# Side-chain changes at a nanobody–nucleotidyltransferase interface

An arginine on a loop of the target, a nucleotidyltransferase from Poribacteria bacterium, stands out as the one residue that forms a salt bridge with the starting nanobody (VHH). The rest of the site mixes aspartates, hydrophobic side chains and accessible backbone. All structures and binding effects described here are inferred by computation, not observed in experiments.

Target: MKLADIQKTLAESKDEIRREYKAEIQGIFGSYARGDFHADSDLDLLADFGESASLFDLVGLEEFLEAQFGCKVDVVSRRALRKEVRDAVAKEMVRL

Starting binder: QVQLQESGGGLVQAGGSLRLSCAASGSIINLNTMGWYRQAPGKQRELLASIISGNNKYYADSVKDRFTISRDNAKNTVYLQINSLKPEDTAVYYCNSARGSPSLPQPDYWGQGTQVTVSS

Structure prediction before any mutation:
């Protein structure tokens, strides 16, 4: 699956993701963003979660997107990252 | 609760190598936000390396050519390979895991640390 197809699907699902999982995907990072992914690579996403979101929302979002893309999806909350790590991810990520 | 146990430190000559281990245990373990820090006497704790997700890794500029972070999910263990050691690398090395709600900052989980001493 091409990076552009992933970006398009995420953009089209933006309202559903916000309503159902209290989340907003900020970008794609990792091997998909670098272009060095393999068939069994995880799709790595950085997301913001609303104040009332829980771990169930994060896991549910991963499962929803795994069904859409047919690959393992790792959703990382931006607030869970240390500043240095967050800055490094922001430099490499493909924003939506 | 997450419990972390560092090991693998010791005394080594300059130019040497060590492999540090951080074994994680607890009911809900997610290794995607595991990191290695060090603290020398009189200095602030500094982030050296982190696993962000899957195979995505962060390295501080001061160590990126010499240190390698890795993980073994079957053992719930994160490693730090520390090569070409210098006396300036002498410190207590800590592993850390951040765990919690995606909407709120969560308390960090820290190990007790392992001493690395590099003789000149």
């Amino acid at each position: 699956m091409k990076l552009a197809d992933i970006q398009k699907t995420l953009a089209e699902s933006k309202d559903e993701i916000r309503r159902e999982y209290k989340a907003e995907i900020q970008g794609i990072f990792g091997s998909y963003a670098r272009g060095d992914f393999h068939a069994d690579s995880d799709l790595d996403l950085l997301a913001d979660f609303g104040e009332s979101a829980s771990l169930f929302d994060l896991v549910g979002l991963e499962e929803f997107l795994e069904a859409q893309f047919g690959c393992k999806v790792d959703v990382v909350s931006r607030r869970a990252l240390r500043k240095e790590v967050r800055d490094a991810v922001a430099k490499e990520m493909v924003r939506l | 609760q997450v419990q972390l146990q560092e090991s693998g430190g010791g005394l080594v000559q300059a130019g040497g190598s060590l492999r540090l281990s951080c074994a994680a245990s607890g009911s809900i373990i997610n290794l995607n936000t595991m990191g290695w820090y060090r603290q020398a006497p009189g200095k602030q704790r500094e982030l050296l390396a982190s696993i962000i997700s899957g195979n995505n890794k962060y390295y501080a500029d001061s160590v990126k050519d010499r240190f390698t972070i890795s993980r073994d999910n079957a053992k719930n263990t994160v490693y730090l390979q520390i090569n070409s050691l210098k006396p300036e690398d002498t410190a207590v090395y800590y592993c850390n895991s951040a765990r919690g709600s995606p909407s709120l900052p969560q308390p960090d989980y820290w190990g007790q640390g392992t001493q690395v001493t590099v003789s000149s």

Numbering is sequential along each chain, not by an antibody scheme. All changes are in the binder, and each mutant is made from and compared with the baseline, the best design so far.

## CDR3 and the target's loops

With P to K at position 102 in place, predicted binding falls. The binder's proline rests against target F49, A53 and S54, and its backbone hydrogen-bonds to target S77. The mutant cannot be placed reliably, but a flexible, charged lysine is plausibly a poor substitute for a compact nonpolar ring.

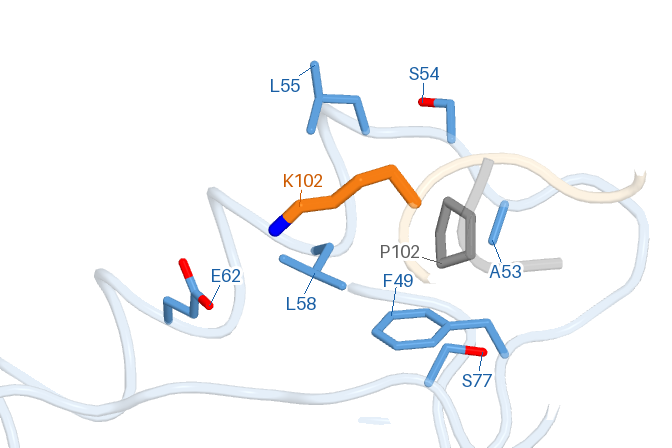
P to K at position 102, with the old side chain gray, the new one orange and target residues, including F49, A53 and S54, blue. Only one of the repeated predictions is pictured each time, with dashes for its possible hydrogen bonds; the description keeps to bonds found in a majority of the models.

Changing D to I at position 108 gives a far looser predicted hold on the target. Binder D108 forms the salt bridge with target R82, which isoleucine cannot do. No dependable pose emerges, so the lost charge pair is a likely but unconfirmed cause.

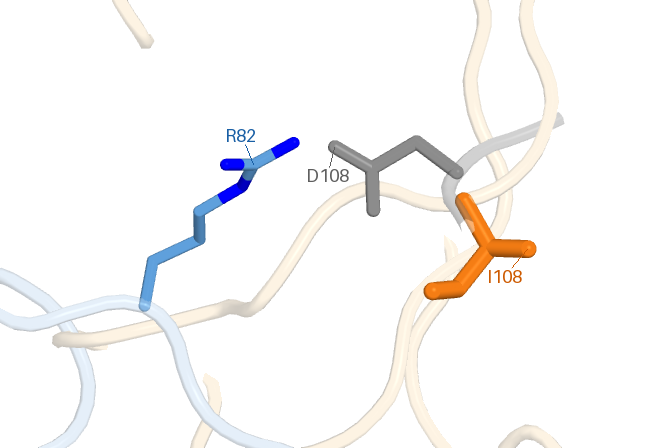
D to I at position 108 beside target R82, with the mutant laid onto the baseline's pose.

## The acidic cluster and its surroundings

In the presence of T to V at position 33, N to R at position 55 and S to G at position 101, modelled binding appears enhanced. Neither T33 nor N55 of the binder has a steady partner. Now V33, in CDR1, lies against target L81, and R55, in CDR2, forms salt bridges with target D42, D44 and D74. CDR3 position 101 only grazes the target before and after.

Elsewhere, binder L47 and S50 gain target V85, binder Y58 trades target E84 and V85 for V89, and binder S53 loses its hydrogen bond to target D44. Arginine suits clustered carboxylates and valine suits leucine, but their contributions cannot be separated. All three changes enter the baseline.

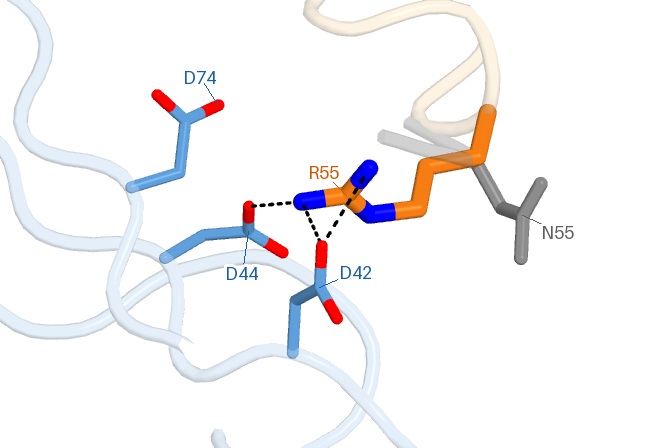
N to R at position 55, with target D42, D44 and D74.

With N to S at position 56, Y to W at position 58 and R to E at position 99 in place, predicted binding falls sharply. In the baseline's CDR2, N56 contacts target F29 and hydrogen-bonds to target D44, while Y58 lies along target A88, V89 and E92, hydrogen-bonding to the last. CDR3's R99 merely brushes target A80. Serine may be too short or tryptophan too bulky, but the pose is uncertain and no single change can be blamed.

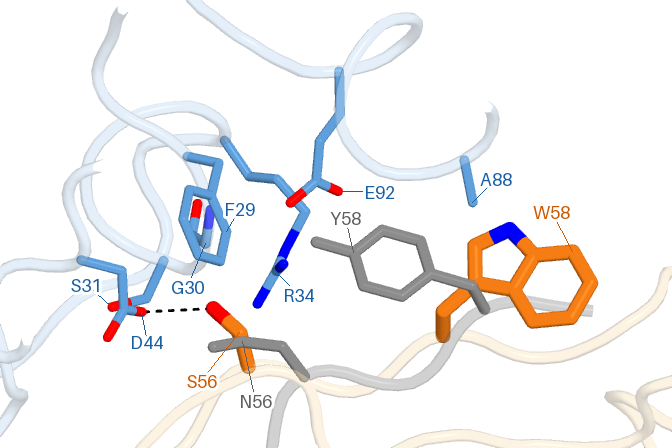
N to S at position 56 and Y to W at position 58, with target F29, D44, A88 and E92.

Changing N to K at position 32, S to D at position 53 and G to Y at position 100 loosens the computed hold. CDR1 position 32 goes from grazing target D74 to a salt bridge with target E62. In CDR3, Y100 meets target L55 and L58 and hydrogen-bonds to the backbone of target V75, replacing glycine's backbone bond to target S77. CDR2 position 53, previously hydrogen-bonded to target D74, now puts a negative charge beside target D44 and D74. That repulsion may outweigh the new contacts, although it is not tested alone.

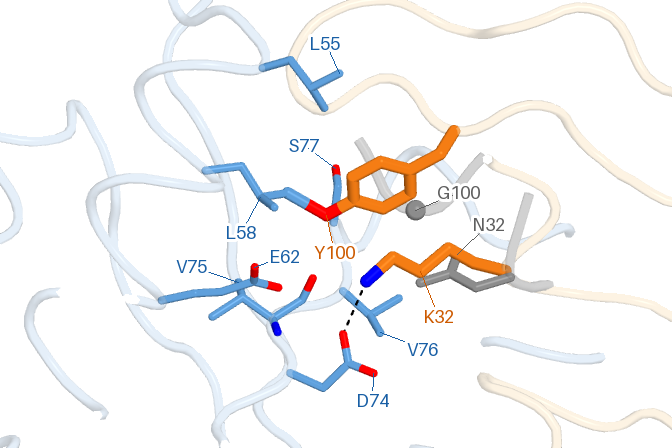
G to Y at position 100 and N to K at position 32, with target L55, L58, E62 and V75.

In the presence of N to V at position 32, Y to V at position 58 and P to E at position 102, modelled binding appears greatly diminished. Binder N32 makes little contact, but Y58 covers the target helix bearing A88, and P102 in this baseline touches target F49, A53, S54, L55 and L58. Removing both rings could weaken two patches at once, though there is no trustworthy pose to confirm it.

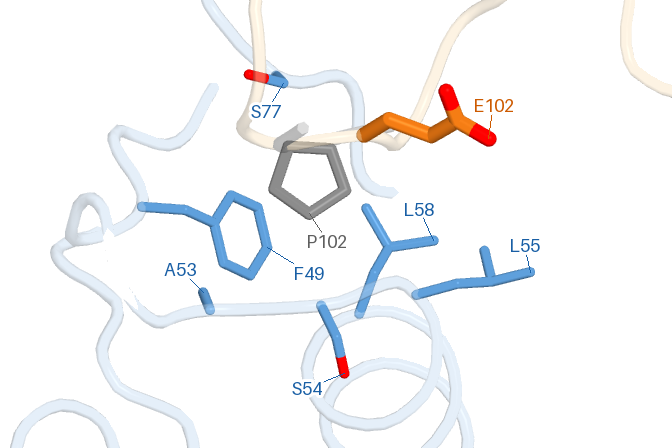
P to E at position 102, with target F49, A53, L55 and L58.

With N to V at position 56 in place, predicted binding drops steeply. The complex is not modelled with confidence, but valine cannot reproduce asparagine's side-chain hydrogen bond to target D44. Offering target F29 a more hydrophobic neighbor apparently does not compensate.

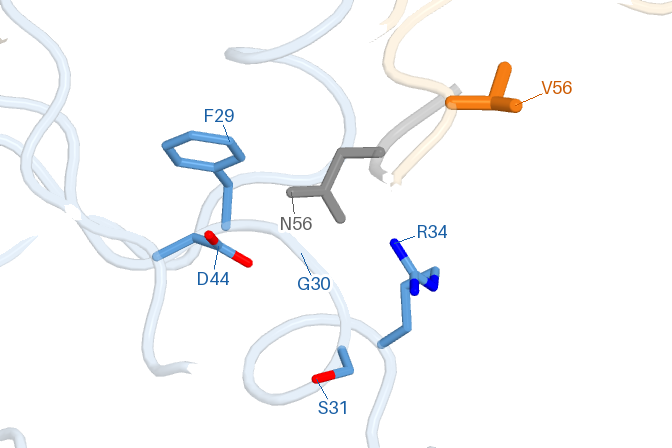
N to V at position 56 near target F29 and D44, with the mutant laid onto the baseline's pose.

## The target's helices and the interface rim

Changing Q to V at position 106 makes the predicted hold looser. In CDR3, glutamine touches target A80, whereas valine touches both R79 and A80. However, the backbone hydrogen bond between binder G100 and target S77 disappears, suggesting that the extra contact comes at a cost to the loop's fit.

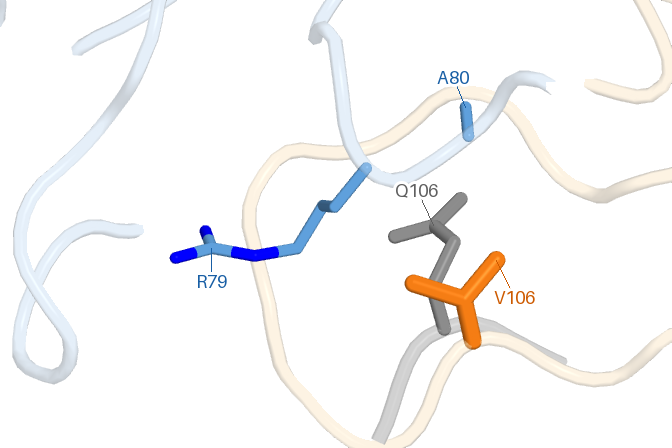
Q to V at position 106, with target R79 and A80.

In the presence of Y to V at position 58 alone, computed binding appears diminished. Valine keeps target A88 but loses V89 and E92, probably for lack of reach. Among other shifts, binder D61 gains a salt bridge with target K91, while binder R55 loses its bridge to target D44 and binder G100 its bond to target S77.

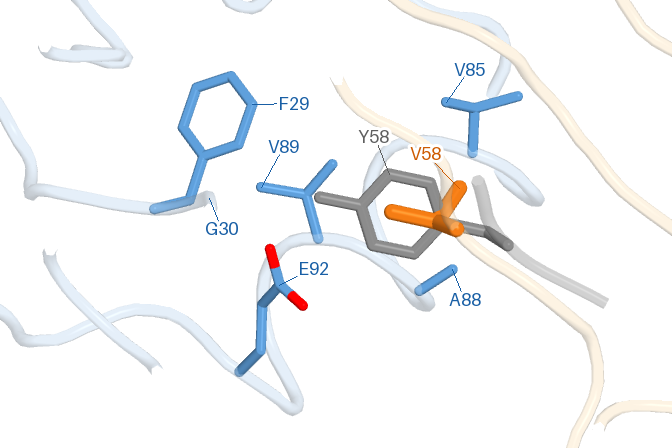
Y to V at position 58, with target A88, V89 and E92.

With N to H at position 32 in place, predicted binding falls markedly, and no reliable pose is found. This CDR1 asparagine only skims target D74, so its contacts do not explain so large a loss.

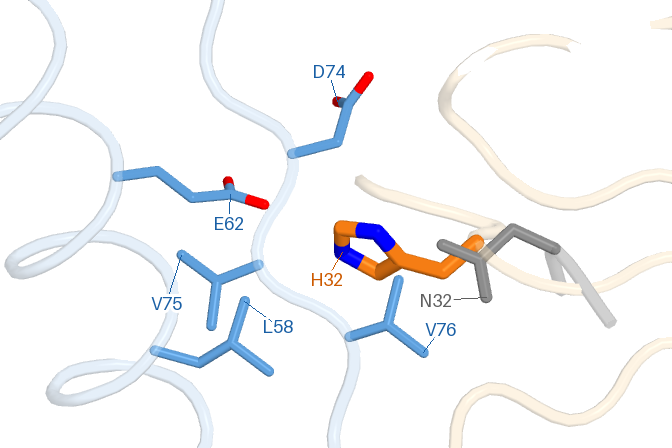
N to H at position 32, with target E62, D74 and V75.

Changing R to I at position 99 loosens the modelled hold. The arginine scarcely reaches target A80, and isoleucine has no steady partner. The effect may be indirect, through the shape of CDR3, since binder G100 loses its bond to target S77 and binder L104 its contact with target R79.

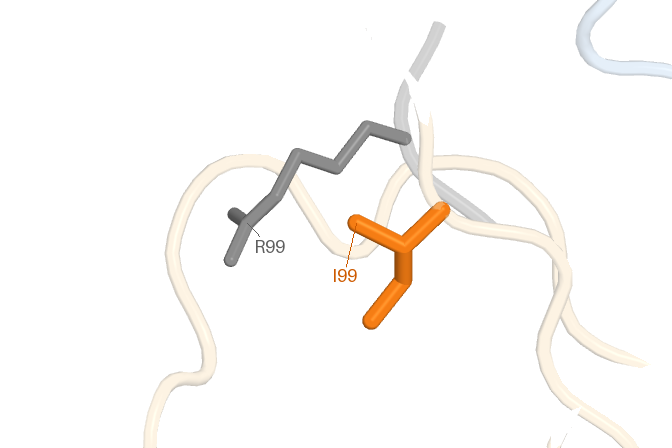
R to I at position 99, with no target residue close enough to be drawn.

In the presence of Y to F at position 58, G to L at position 100 and Q to G at position 106, predicted binding appears much diminished. The original residues hydrogen-bond to target E92, pair with the backbone of target S77 and touch target A80, respectively. Removing one glycine and adding another could reshape CDR3, but the mutant's placement is too uncertain to tell.

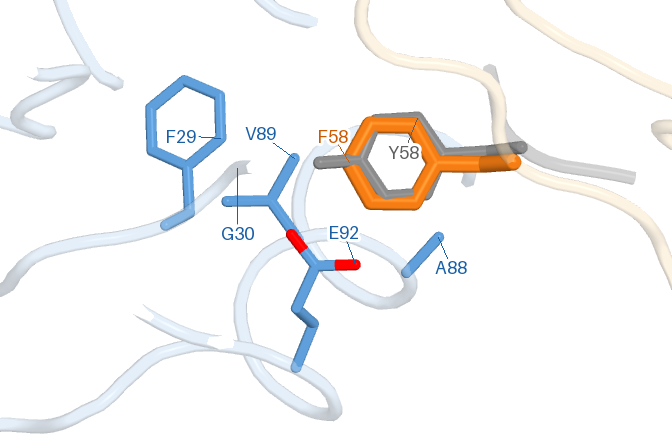
Y to F at position 58, with target F29, A88, V89 and E92.

## Around target L81 and V85

With V to A at position 33 in place, computed binding falls sharply. The binder's valine rests on target L81, and alanine, two methyl groups smaller, probably leaves a gap. Although the mutant has no reliable pose, this single change suggests that the baseline depends on V33.

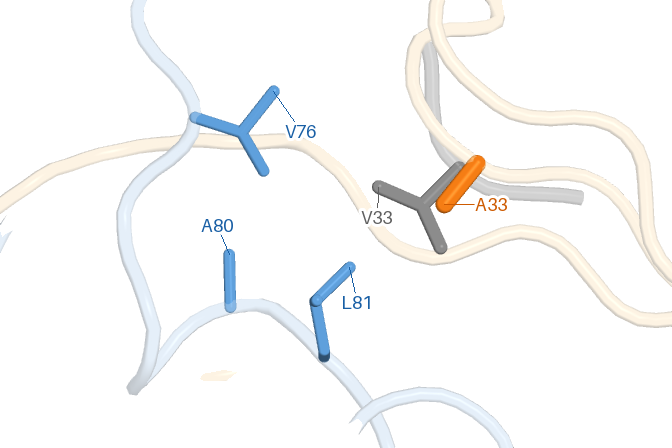
V to A at position 33, with target V76, A80 and L81.

Changing S to V at position 50 leaves the predicted hold looser. Either CDR2 residue contacts target V85, so the added bulk gains no partner, and binder L104 loses target R79. The local contacts offer no clear explanation.

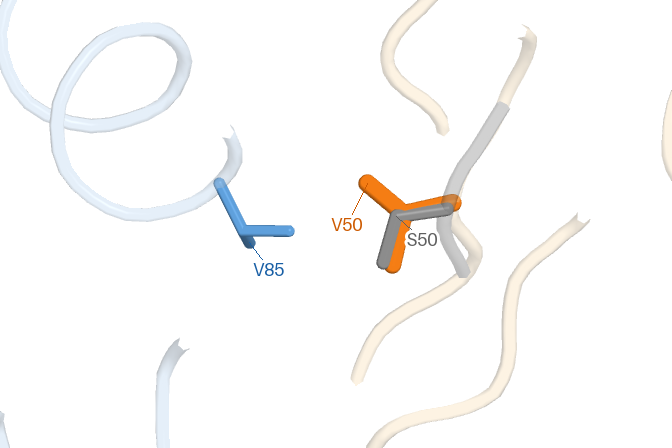
S to V at position 50, with target V85.

## The CDR2 and CDR3 contact surfaces

In the presence of S to N at position 53, modelled binding appears enhanced. Serine hydrogen-bonds to target D74, whereas asparagine lies against D74 and hydrogen-bonds to target D44. The longer, neutral amide seems able to engage both aspartates without repelling them. This change joins the baseline.

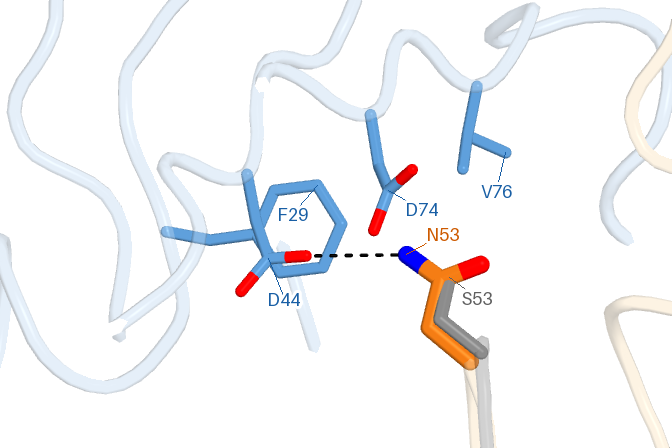
S to N at position 53, with target F29, D44, D74 and V76.

With P to Q at position 102 in place, predicted binding falls steeply. Proline's contacts with target F49, A53, S54, L55 and L58 give way to a glancing touch on target E51. Binder G100 and L104 also lose their contacts with target S77 and R79. As with lysine, a flexible polar side chain seems unable to replace a ring that both fills this patch and stiffens the loop.

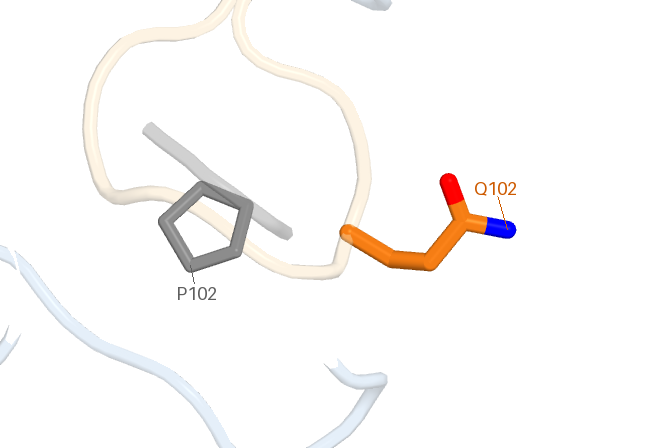
P to Q at position 102, with the old binder laid onto the new pose and no target residue close enough to be drawn.

Changing Y to F at position 58 alone tightens the predicted hold. Phenylalanine gives up the hydrogen bond to target E92, but still lies along target A88, V89 and E92 and adds target F29. Elsewhere, binder S103 gains a hydrogen bond to the backbone of target L55, and binder N56 loses one to target R34. Given the valine result, the ring appears to matter more than the hydroxyl, and the earlier loss with F58 probably involves the accompanying CDR3 changes. F58 is carried forward.

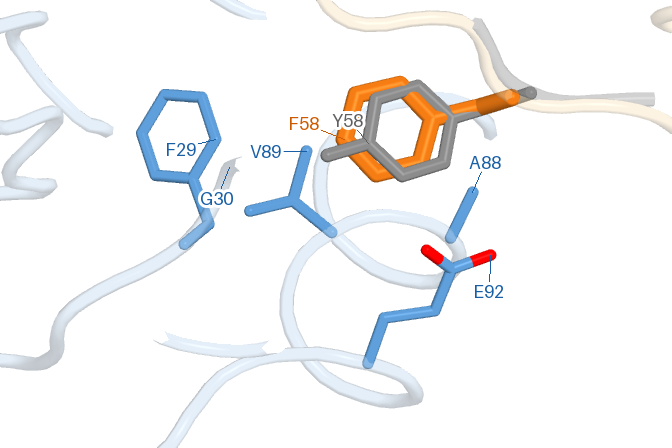
Y to F at position 58, with target F29, G30, A88, V89 and E92.

In the presence of N to Y at position 53, P to M at position 102 and L to K at position 104, computed binding appears greatly diminished. The mutant removes the amide bonded to target D44 and the proline beside target F49, and puts a positive charge where leucine meets target R79. Any of these could contribute, and no dependable pose distinguishes them.

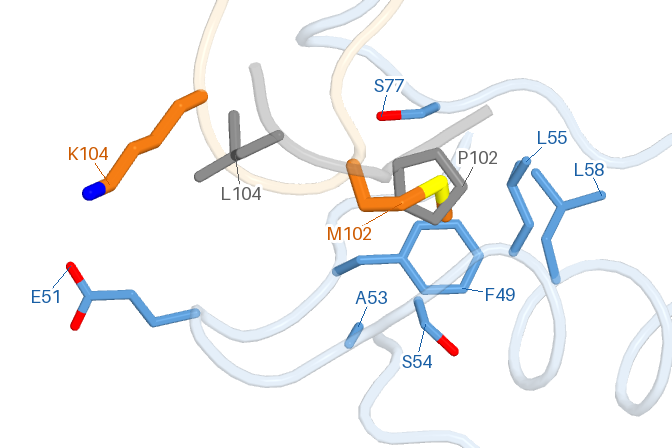
P to M at position 102 and L to K at position 104, with target F49, E51, A53 and L58.

## The whole interface

The best design carries T to V at position 33, S to N at position 53, N to R at position 55, Y to F at position 58 and S to G at position 101. It is predicted to bind far better than the starting binder, and its interface is modelled with confidence.

Final binder: QVQLQESGGGLVQAGGSLRLSCAASGSIINLNVMGWYRQAPGKQRELLASIINGRNKFYADSVKDRFTISRDNAKNTVYLQINSLKPEDTAVYYCNSARGGPSLPQPDYWGQGTQVTVSS

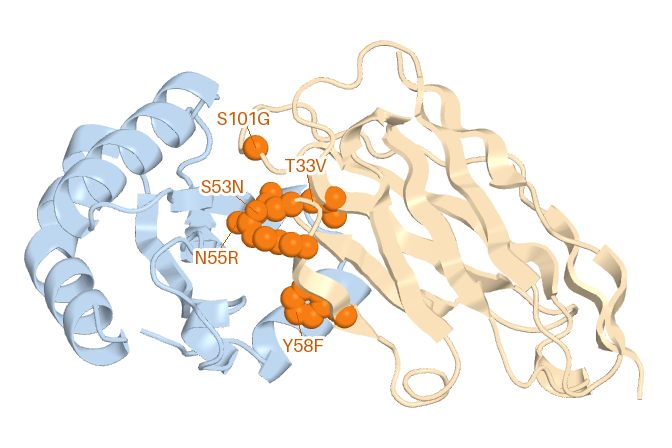
The final complex, with the target pale blue, the binder pale orange and side chains that differ from the start as orange spheres.

At the target's D42, D44 and D74, the predictions favor positive charge and neutral hydrogen-bond donors: arginine at binder position 55, though never tested alone, and asparagines at 53 and 56. Target R82 calls for the opposite charge, supplied by binder D108. The nonpolar patches favor particular shapes, with binder V33 on target L81, binder F58 between target F29 and the A88 helix, and binder P102 against target F49 and L58.

The predictions also favor keeping binder G100, whose backbone bond to target S77 is lost in several mutants with weaker computed binding. They argue against replacing the proline at 102, shrinking positions 33 or 58, putting hydrophobic residues at 56 or 108 and, more tentatively, placing an acid at 53. Even binder N32 and R99, which hardly touch the target, fare better in the models than the replacements tried.